The target is the ribosome maturation factor RimM from Synergistaceae: MGSDRSRVTVGCIVGTHGIKGSLKLKPLTDYPERFLHMETLYLELPQVKGRHRPPRELKILDVRFQDGKDLFIVTLEGIDTIEMAEDLKGALITVAPEDRVPLEEGVYWIDDIIGLEVVEDETDAVLGVVEDVMPTGSNDVYEVRTPDGVLKMIPATGEVIRKVDLEARQIRVHLLEGLWD

The starting design is a 65-residue minibinder: SRREMVELAKKLFGYTDKQIDDLQEYGILTYEVDEENNILYIRNFRILVIYDMKTKKIEMAPAPR

A model of the two together, with the target as the first chain:
Amino acid sequence: MGSDRSRVTVGCIVGTHGIKGSLKLKPLTDYPERFLHMETLYLELPQVKGRHRPPRELKILDVRFQDGKDLFIVTLEGIDTIEMAEDLKGALITVAPEDRVPLEEGVYWIDDIIGLEVVEDETDAVLGVVEDVMPTGSNDVYEVRTPDGVLKMIPATGEVIRKVDLEARQIRVHLLEGLWD
Amino acid sequence: SRREMVELAKKLFGYTDKQIDDLQEYGILTYEVDEENNILYIRNFRILVIYDMKTKKIEMAPAPR
């Protein structure tokens, strides 16, 4: 089973800038300065009329930080009109898991969370195993494979996550009312 | 309704009102109501939330993409 199908979301295209195809990039990472050093952007495109579009990897021609707005203005190779830029609005910028910036001491890597057993804290019921971590720009969402093979999700909010125990390889959770049943 | 979408987005993702407004403006957070079946669908990044407005059951799954 492929373990690294999930790329890490590090930003999104939130709009256009000017008439020559520049884009507004909102960082969704604790290390936004990474965009100043990157050579390409890997864009996962939103659906158009319900159809999937393949991801695009485009060379960064220029990038600058727009102080006071917490945005980057980027220019991408091949994107040189406002119409082309508008087509990319809503795209997610992702990187391979191995290209993540290292976490500070005491903070967990996604790779440390993937593979942990999820247990309901009050009942000790095994809910499944984490297969992926999905960023939202706020609290992440854990993708959990149940013993039945069904893929379900758990928001990693403070109300839900009770303990991350790397030694026991477990995450203890409290499921919100209505979630999972 | 938009009110229910906002309440769920805050509960599930911890967003402020401004974050919700921004993500809707960006086209990343969207919702749709199936009134015939009383289902609220929310798309947010790669996540699909399916909320039964009668039973209050919440499902979260990967969004097709």

The site on RimM includes a nonpolar patch (Met134, Val141, Met153), a polar loop from Thr136 to Asn139, a surface around Cys12, Val14 and Leu92, and the tail near Leu179. All structures here, and every rise or fall, are computed estimates, not measurements. Each mutation is made in the binder, starting from the incumbent, the best design so far.

## Positions 26 and 47

What follows from changing tyrosine 26 to leucine and isoleucine 47 to methionine?

Prediction: The mutant scores far below the incumbent. Tyr26 had rested on target Val14, and Ile47 on the nonpolar patch. No reliable pose emerges, and either mutation could be responsible.

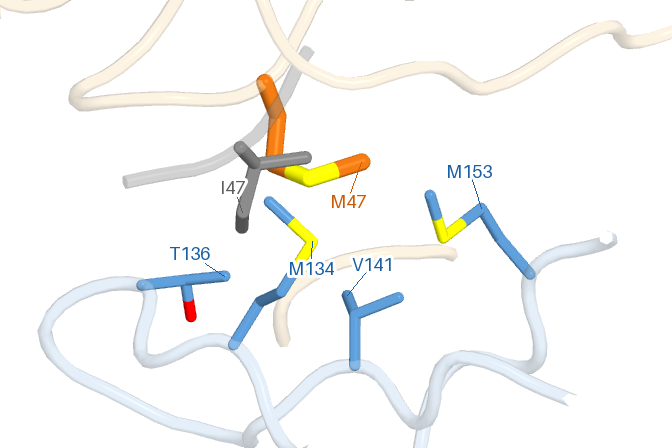
Isoleucine 47 to methionine, old side chain gray and new orange, with target Met134, Val141 and Met153 in blue. Dashes in these pictures mark polar contacts in a single prediction; the description keeps to bonds found in a majority of the models.

## Positions 25 and 46

How about glutamate 25 to serine with arginine 46 to tyrosine?

Prediction: This pair scores below the incumbent. Glu25 had hydrogen-bonded to target Lys89 through its backbone, while Arg46 formed a salt bridge with target Glu44. Losing that charge pair may matter, but the mutant's placement is uncertain and the effects cannot be separated.

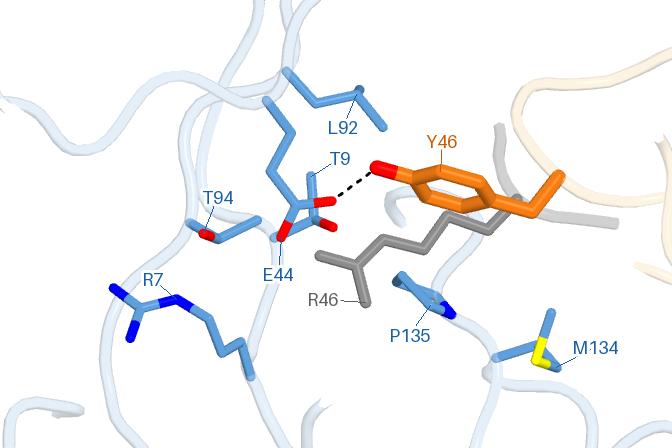
Arginine 46 to tyrosine, with target Glu44 and Met134.

## Position 58

Does trimming isoleucine 58 to valine matter?

Prediction: Valine scores below the incumbent. Ile58 had lain against target Gly178 and Leu179, with a backbone hydrogen bond to the former. A shorter side chain may cover this tail less well, though no dependable structure confirms it.

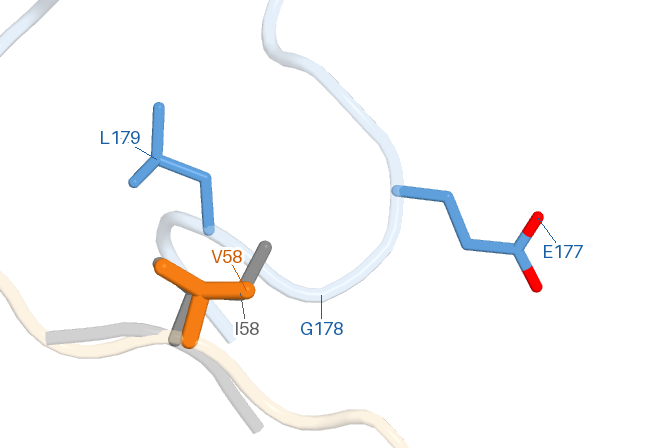
Isoleucine 58 to valine, beside target Gly178 and Leu179.

## Position 15

What does tyrosine 15 to phenylalanine do?

Prediction: It scores far below the incumbent. Tyr15 had touched target Ser138 and hydrogen-bonded to the backbone of Thr136. The mutant lacks only the hydroxyl yet cannot be placed reliably, suggesting that this bond helps position the binder.

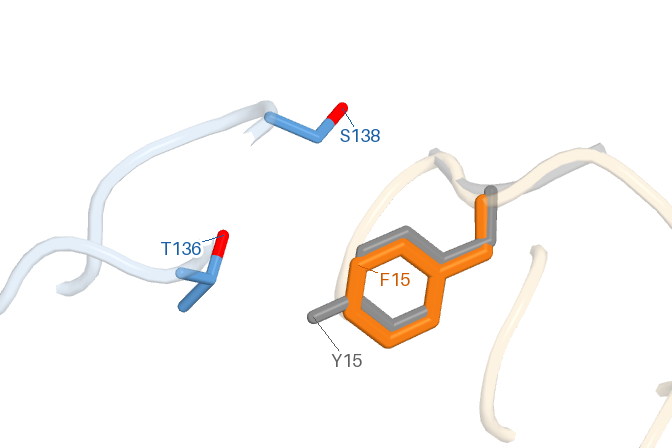
Tyrosine 15 to phenylalanine, overlaid on the earlier pose beside target Thr136 and Ser138.

## Positions 45 and 65

Where do phenylalanine 45 to tyrosine and arginine 65 to leucine take us?

Prediction: Together they score above the incumbent, and both are kept. The ring at 45 retains target Leu28 and Thr136 and trades Leu92 for Cys12 and Met134. Residue 65 shifts its packing from target Gln47 to Pro46 and Leu92, nonpolar partners suited to leucine. Binder Gly14 and Met60 also gain backbone hydrogen bonds. Neither mutation can be credited alone.

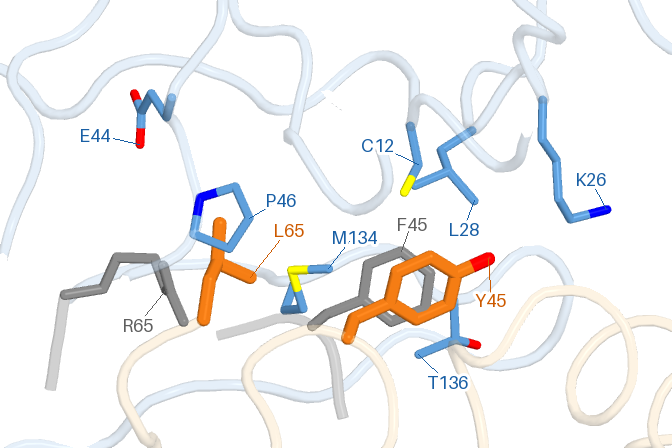
Phenylalanine 45 to tyrosine and arginine 65 to leucine, with target Cys12, Leu28, Pro46 and Met134.

## Position 26

What if we change tyrosine 26 to tryptophan?

Prediction: Tryptophan scores above the incumbent and is carried forward. Tyrosine had touched target Val14 and made a backbone hydrogen bond to Lys89. The larger ring spans target Val14, Lys26 and Leu71, probably burying more surface.

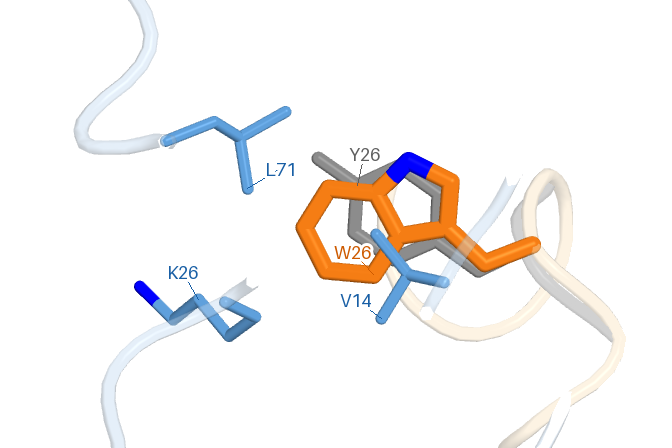
Tyrosine 26 to tryptophan, with target Val14, Lys26 and Leu71.

## Position 15 again

How does tyrosine 15 to phenylalanine fare in this new background?

Prediction: Again it scores far below the incumbent. The hydroxyl that reached target Thr136 is gone and no convincing pose remains, so the gains elsewhere apparently cannot replace that bond.

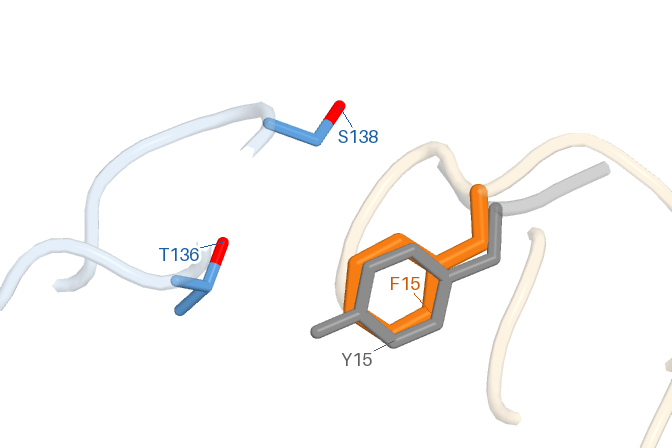
Tyrosine 15 to phenylalanine, near target Thr136 and Ser138.

## Position 46

What comes of arginine 46 to tryptophan?

Prediction: The result scores far below the incumbent. Arg46 had formed salt bridges with target Glu44 and Asp132. Tryptophan keeps target Leu92 and adds Pro46, Gly90 and Thr136, but offers no charge. Meanwhile binder Tyr45 leaves target Cys12, Leu28 and Met134. Both losses plausibly outweigh the new packing.

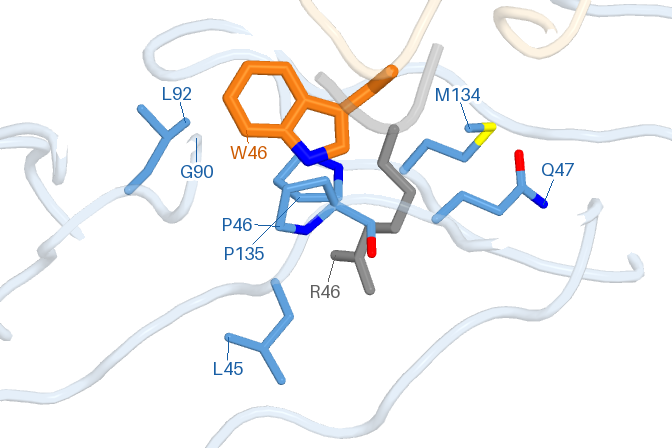
Arginine 46 to tryptophan, with target Pro46, Gly90 and Leu92.

## Position 65

And leucine 65 to asparagine, at the binder's tip?

Prediction: Asparagine scores far below the incumbent. Leucine had nestled against target Pro46 and Leu92, its backbone bonded to Gln47. The similarly sized but polar replacement holds no lasting contact, and binder Trp26 and Tyr45 lose some packing. A nonpolar tip seems to steady the wider interface.

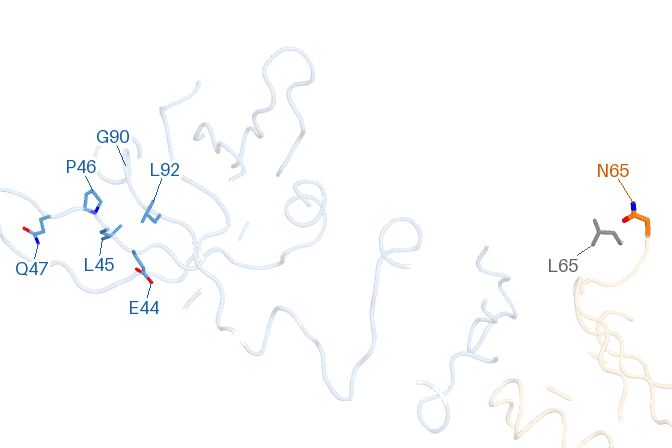
Leucine 65 to asparagine, with target Pro46, Gln47 and Leu92.

## Position 47

What would you expect from isoleucine 47 to tyrosine?

Prediction: This mutant scores far below the incumbent, with no trustworthy pose. Ile47 had sat among target Met134, Val141 and Met153, where a bulky ring with a hydroxyl may fit poorly.

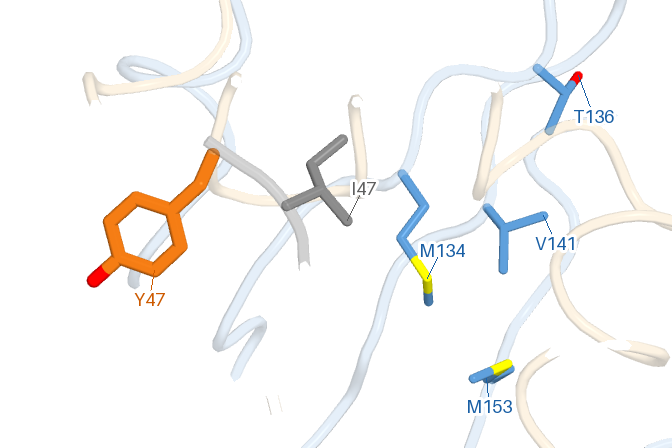
Isoleucine 47 to tyrosine, with target Met134, Val141 and Met153.

## Positions 13 and 45

What happens when phenylalanine 13 to tyrosine accompanies tyrosine 45 to glycine?

Prediction: The combination scores far below the incumbent. Phe13 had leaned on target Val141, and Tyr45 on Cys12, Leu28, Met134 and Thr136. The added hydroxyl, the deleted ring or both could be at fault; the modelled complex is too uncertain to say.

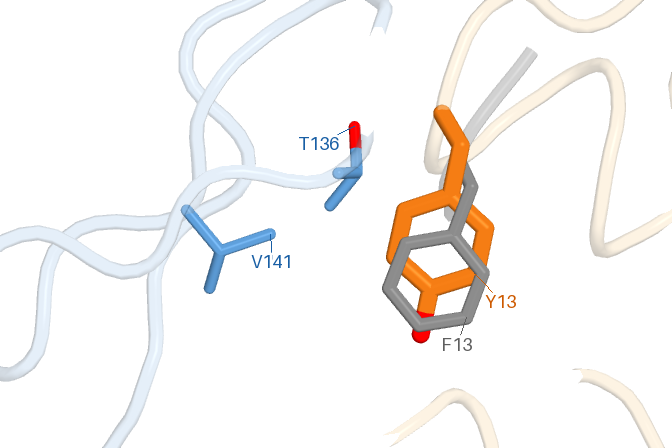
Phenylalanine 13 to tyrosine, with target Thr136 and Val141.

## Position 62

How does the design respond to proline 62 to arginine?

Prediction: It scores far below the incumbent. Proline had fitted against target Glu143, Leu151 and Met153. Arginine instead touches target Met134 and forms salt bridges with Asp132 and Glu143, while binder Tyr15 and Tyr45 lose some packing. New charge pairs apparently do not repay the loss of a compact fit.

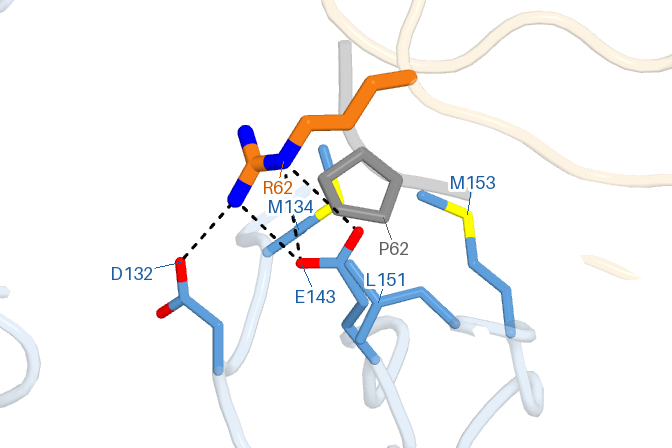
Proline 62 to arginine, with target Asp132, Glu143, Leu151 and Met153.

## Position 46 again

What about arginine 46 to glutamine?

Prediction: Glutamine scores below the incumbent. Polar but neutral, it loses the salt bridges to target Glu44 and Asp132 and only grazes Leu45, Pro46 and Met134. Every replacement tried here removes the positive charge, which suggests that the charge matters.

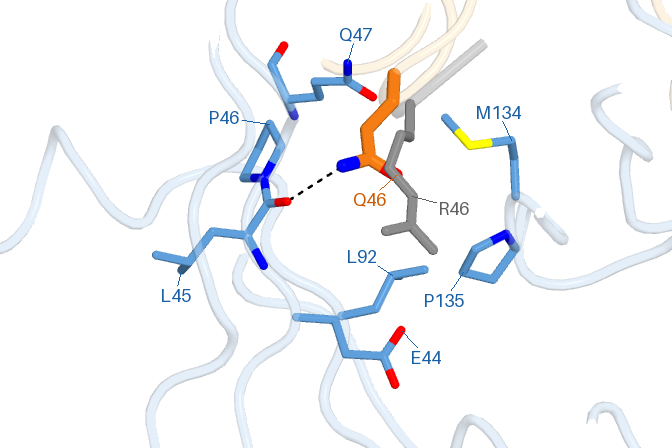
Arginine 46 to glutamine, with target Glu44, Leu45, Pro46 and Met134.

## Position 13

Which way does phenylalanine 13 to arginine move the design?

Prediction: The mutant scores far below the incumbent and finds no clear placement. Phe13 had covered target Val141 while its backbone bonded to Ser138 and Asn139. A charged side chain is probably a poor partner for that valine.

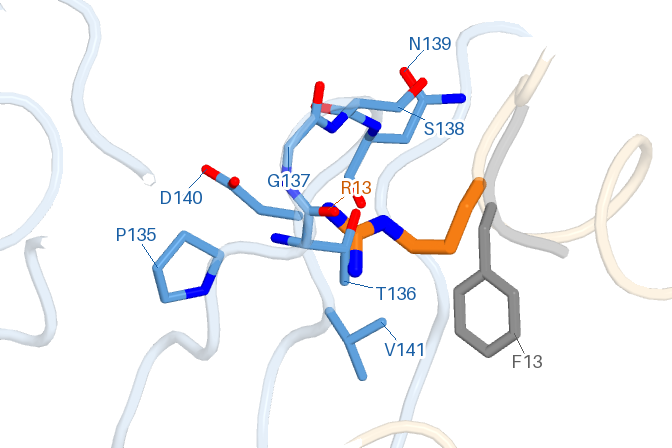
Phenylalanine 13 to arginine, overlaid on the earlier pose beside target Ser138, Asn139 and Val141.

## Position 45

What is the effect of tyrosine 45 to serine?

Prediction: Serine scores far below the incumbent, leaving the pose in doubt. It keeps a hydroxyl but is presumably too short to span target Cys12, Leu28, Met134 and Thr136 as the ring does.

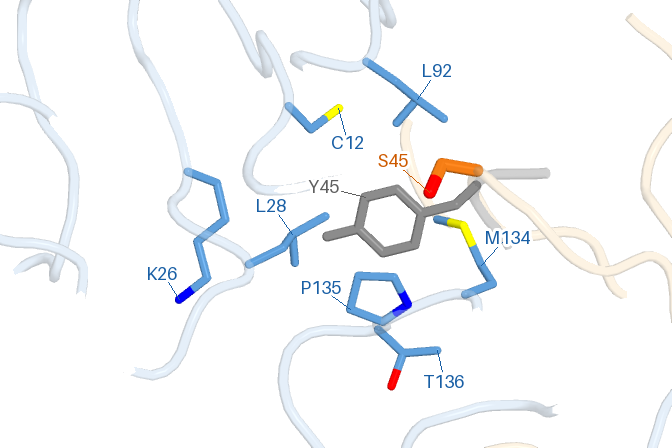
Tyrosine 45 to serine, overlaid on the earlier pose beside target Cys12, Leu28, Met134 and Thr136.

## Position 14

Where does glycine 14 to leucine land?

Prediction: Scoring above the incumbent, this mutant replaces it. The backbone hydrogen bond to target Ser138 survives, and the new side chain reaches Asn139 and Thr157. That packing seems to outweigh a lost backbone bond between binder Phe13 and target Asn139.

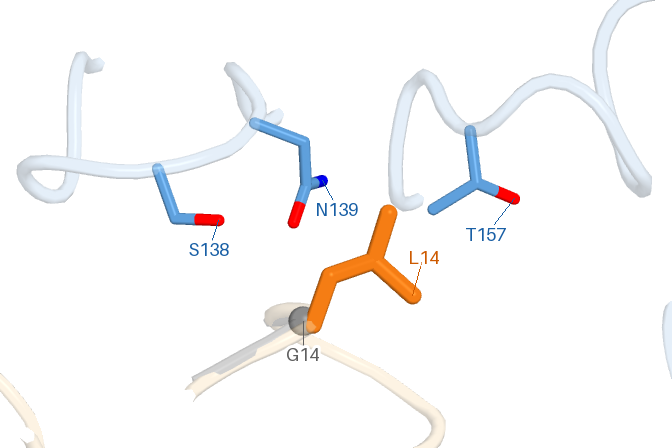
Glycine 14 to leucine, with target Ser138, Asn139 and Thr157.

## Positions 44 and 64

What do asparagine 44 to leucine and proline 64 to leucine bring?

Prediction: The pair scores above the incumbent, and both stay. As before, residue 44 only brushes target Thr136 and residue 64 meets Gln47, so their own contacts do not explain the gain. Elsewhere, binder Tyr45 picks up target Leu92 and binder Leu65 picks up target Leu45, while binder Leu14 and Tyr15 shed some contacts.

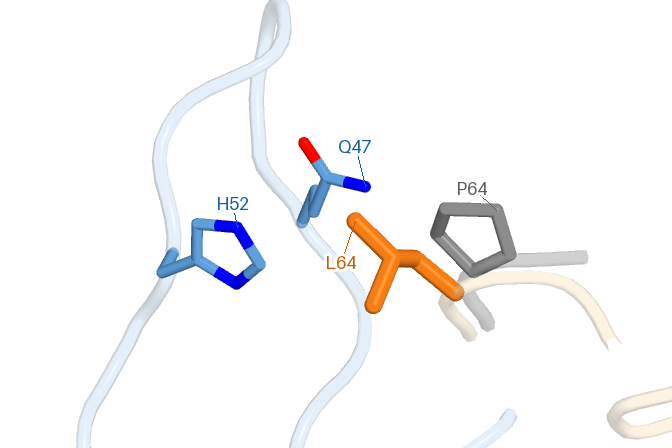
Proline 64 to leucine, with target Gln47 and His52.

## Positions 15 and 28

How do tyrosine 15 to leucine and isoleucine 28 to threonine fare together?

Prediction: They score far below the incumbent. Leu15 loses the hydrogen bond to target Thr136 and hardly reaches Ser138. Where Ile28 had pressed on target Cys12, Thr28 merely skims Cys12 and Val14. The first loss echoes the phenylalanine mutants at 15, but threonine's share is unknown.

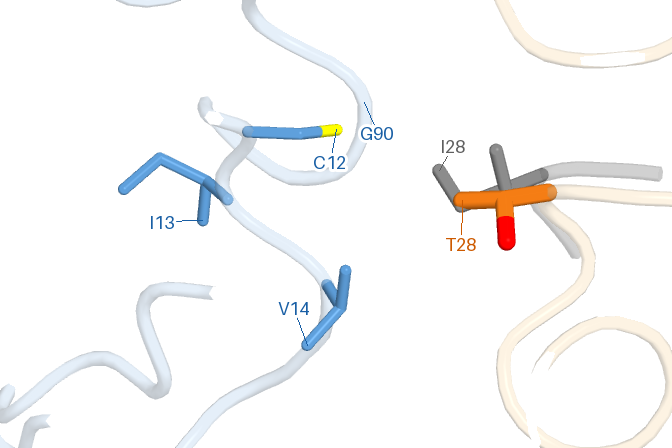
Isoleucine 28 to threonine, with target Cys12 and Val14.

## What RimM wants from a binder

The best design carries Leu14, Trp26, Leu44, Tyr45, Leu64 and Leu65, and is predicted to score far above the start, with a confidently modelled interface.

Its sequence is: SRREMVELAKKLFLYTDKQIDDLQEWGILTYEVDEENNILYIRLYRILVIYDMKTKKIEMAPALL

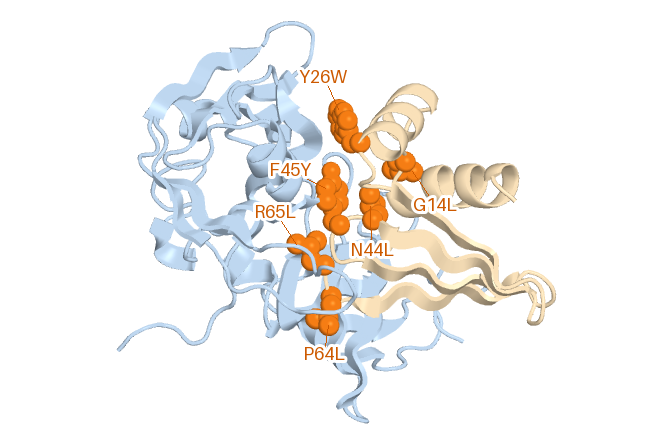
The final complex, target pale blue and binder pale orange, with side chains that differ from the start as orange spheres.

Along the target's polar loop, the predictions favor binder Tyr15, whose hydroxyl bonds to target Thr136, together with Phe13 against target Val141 and Leu14 reaching target Thr157. Over the nonpolar patch and tail, they favor retaining the binder's close-fitting Ile47, Ile58 and Pro62; Met60 sits there too but is untested.

They also favor broad aromatic rings at binder positions 26 and 45, a nonpolar leucine at 65, and a positive arginine at 46, whose partner in the final model is target Glu143. The leucines at 44 and 64 are supported only as a pair.

The predictions disfavor removing the hydroxyl at 15, the ring at 45 or the charge at 46, shortening 58, and introducing tyrosine at 47, asparagine at 65 or arginine at 13 or 62. A new contact, even a salt bridge, has to be weighed against the packing it displaces.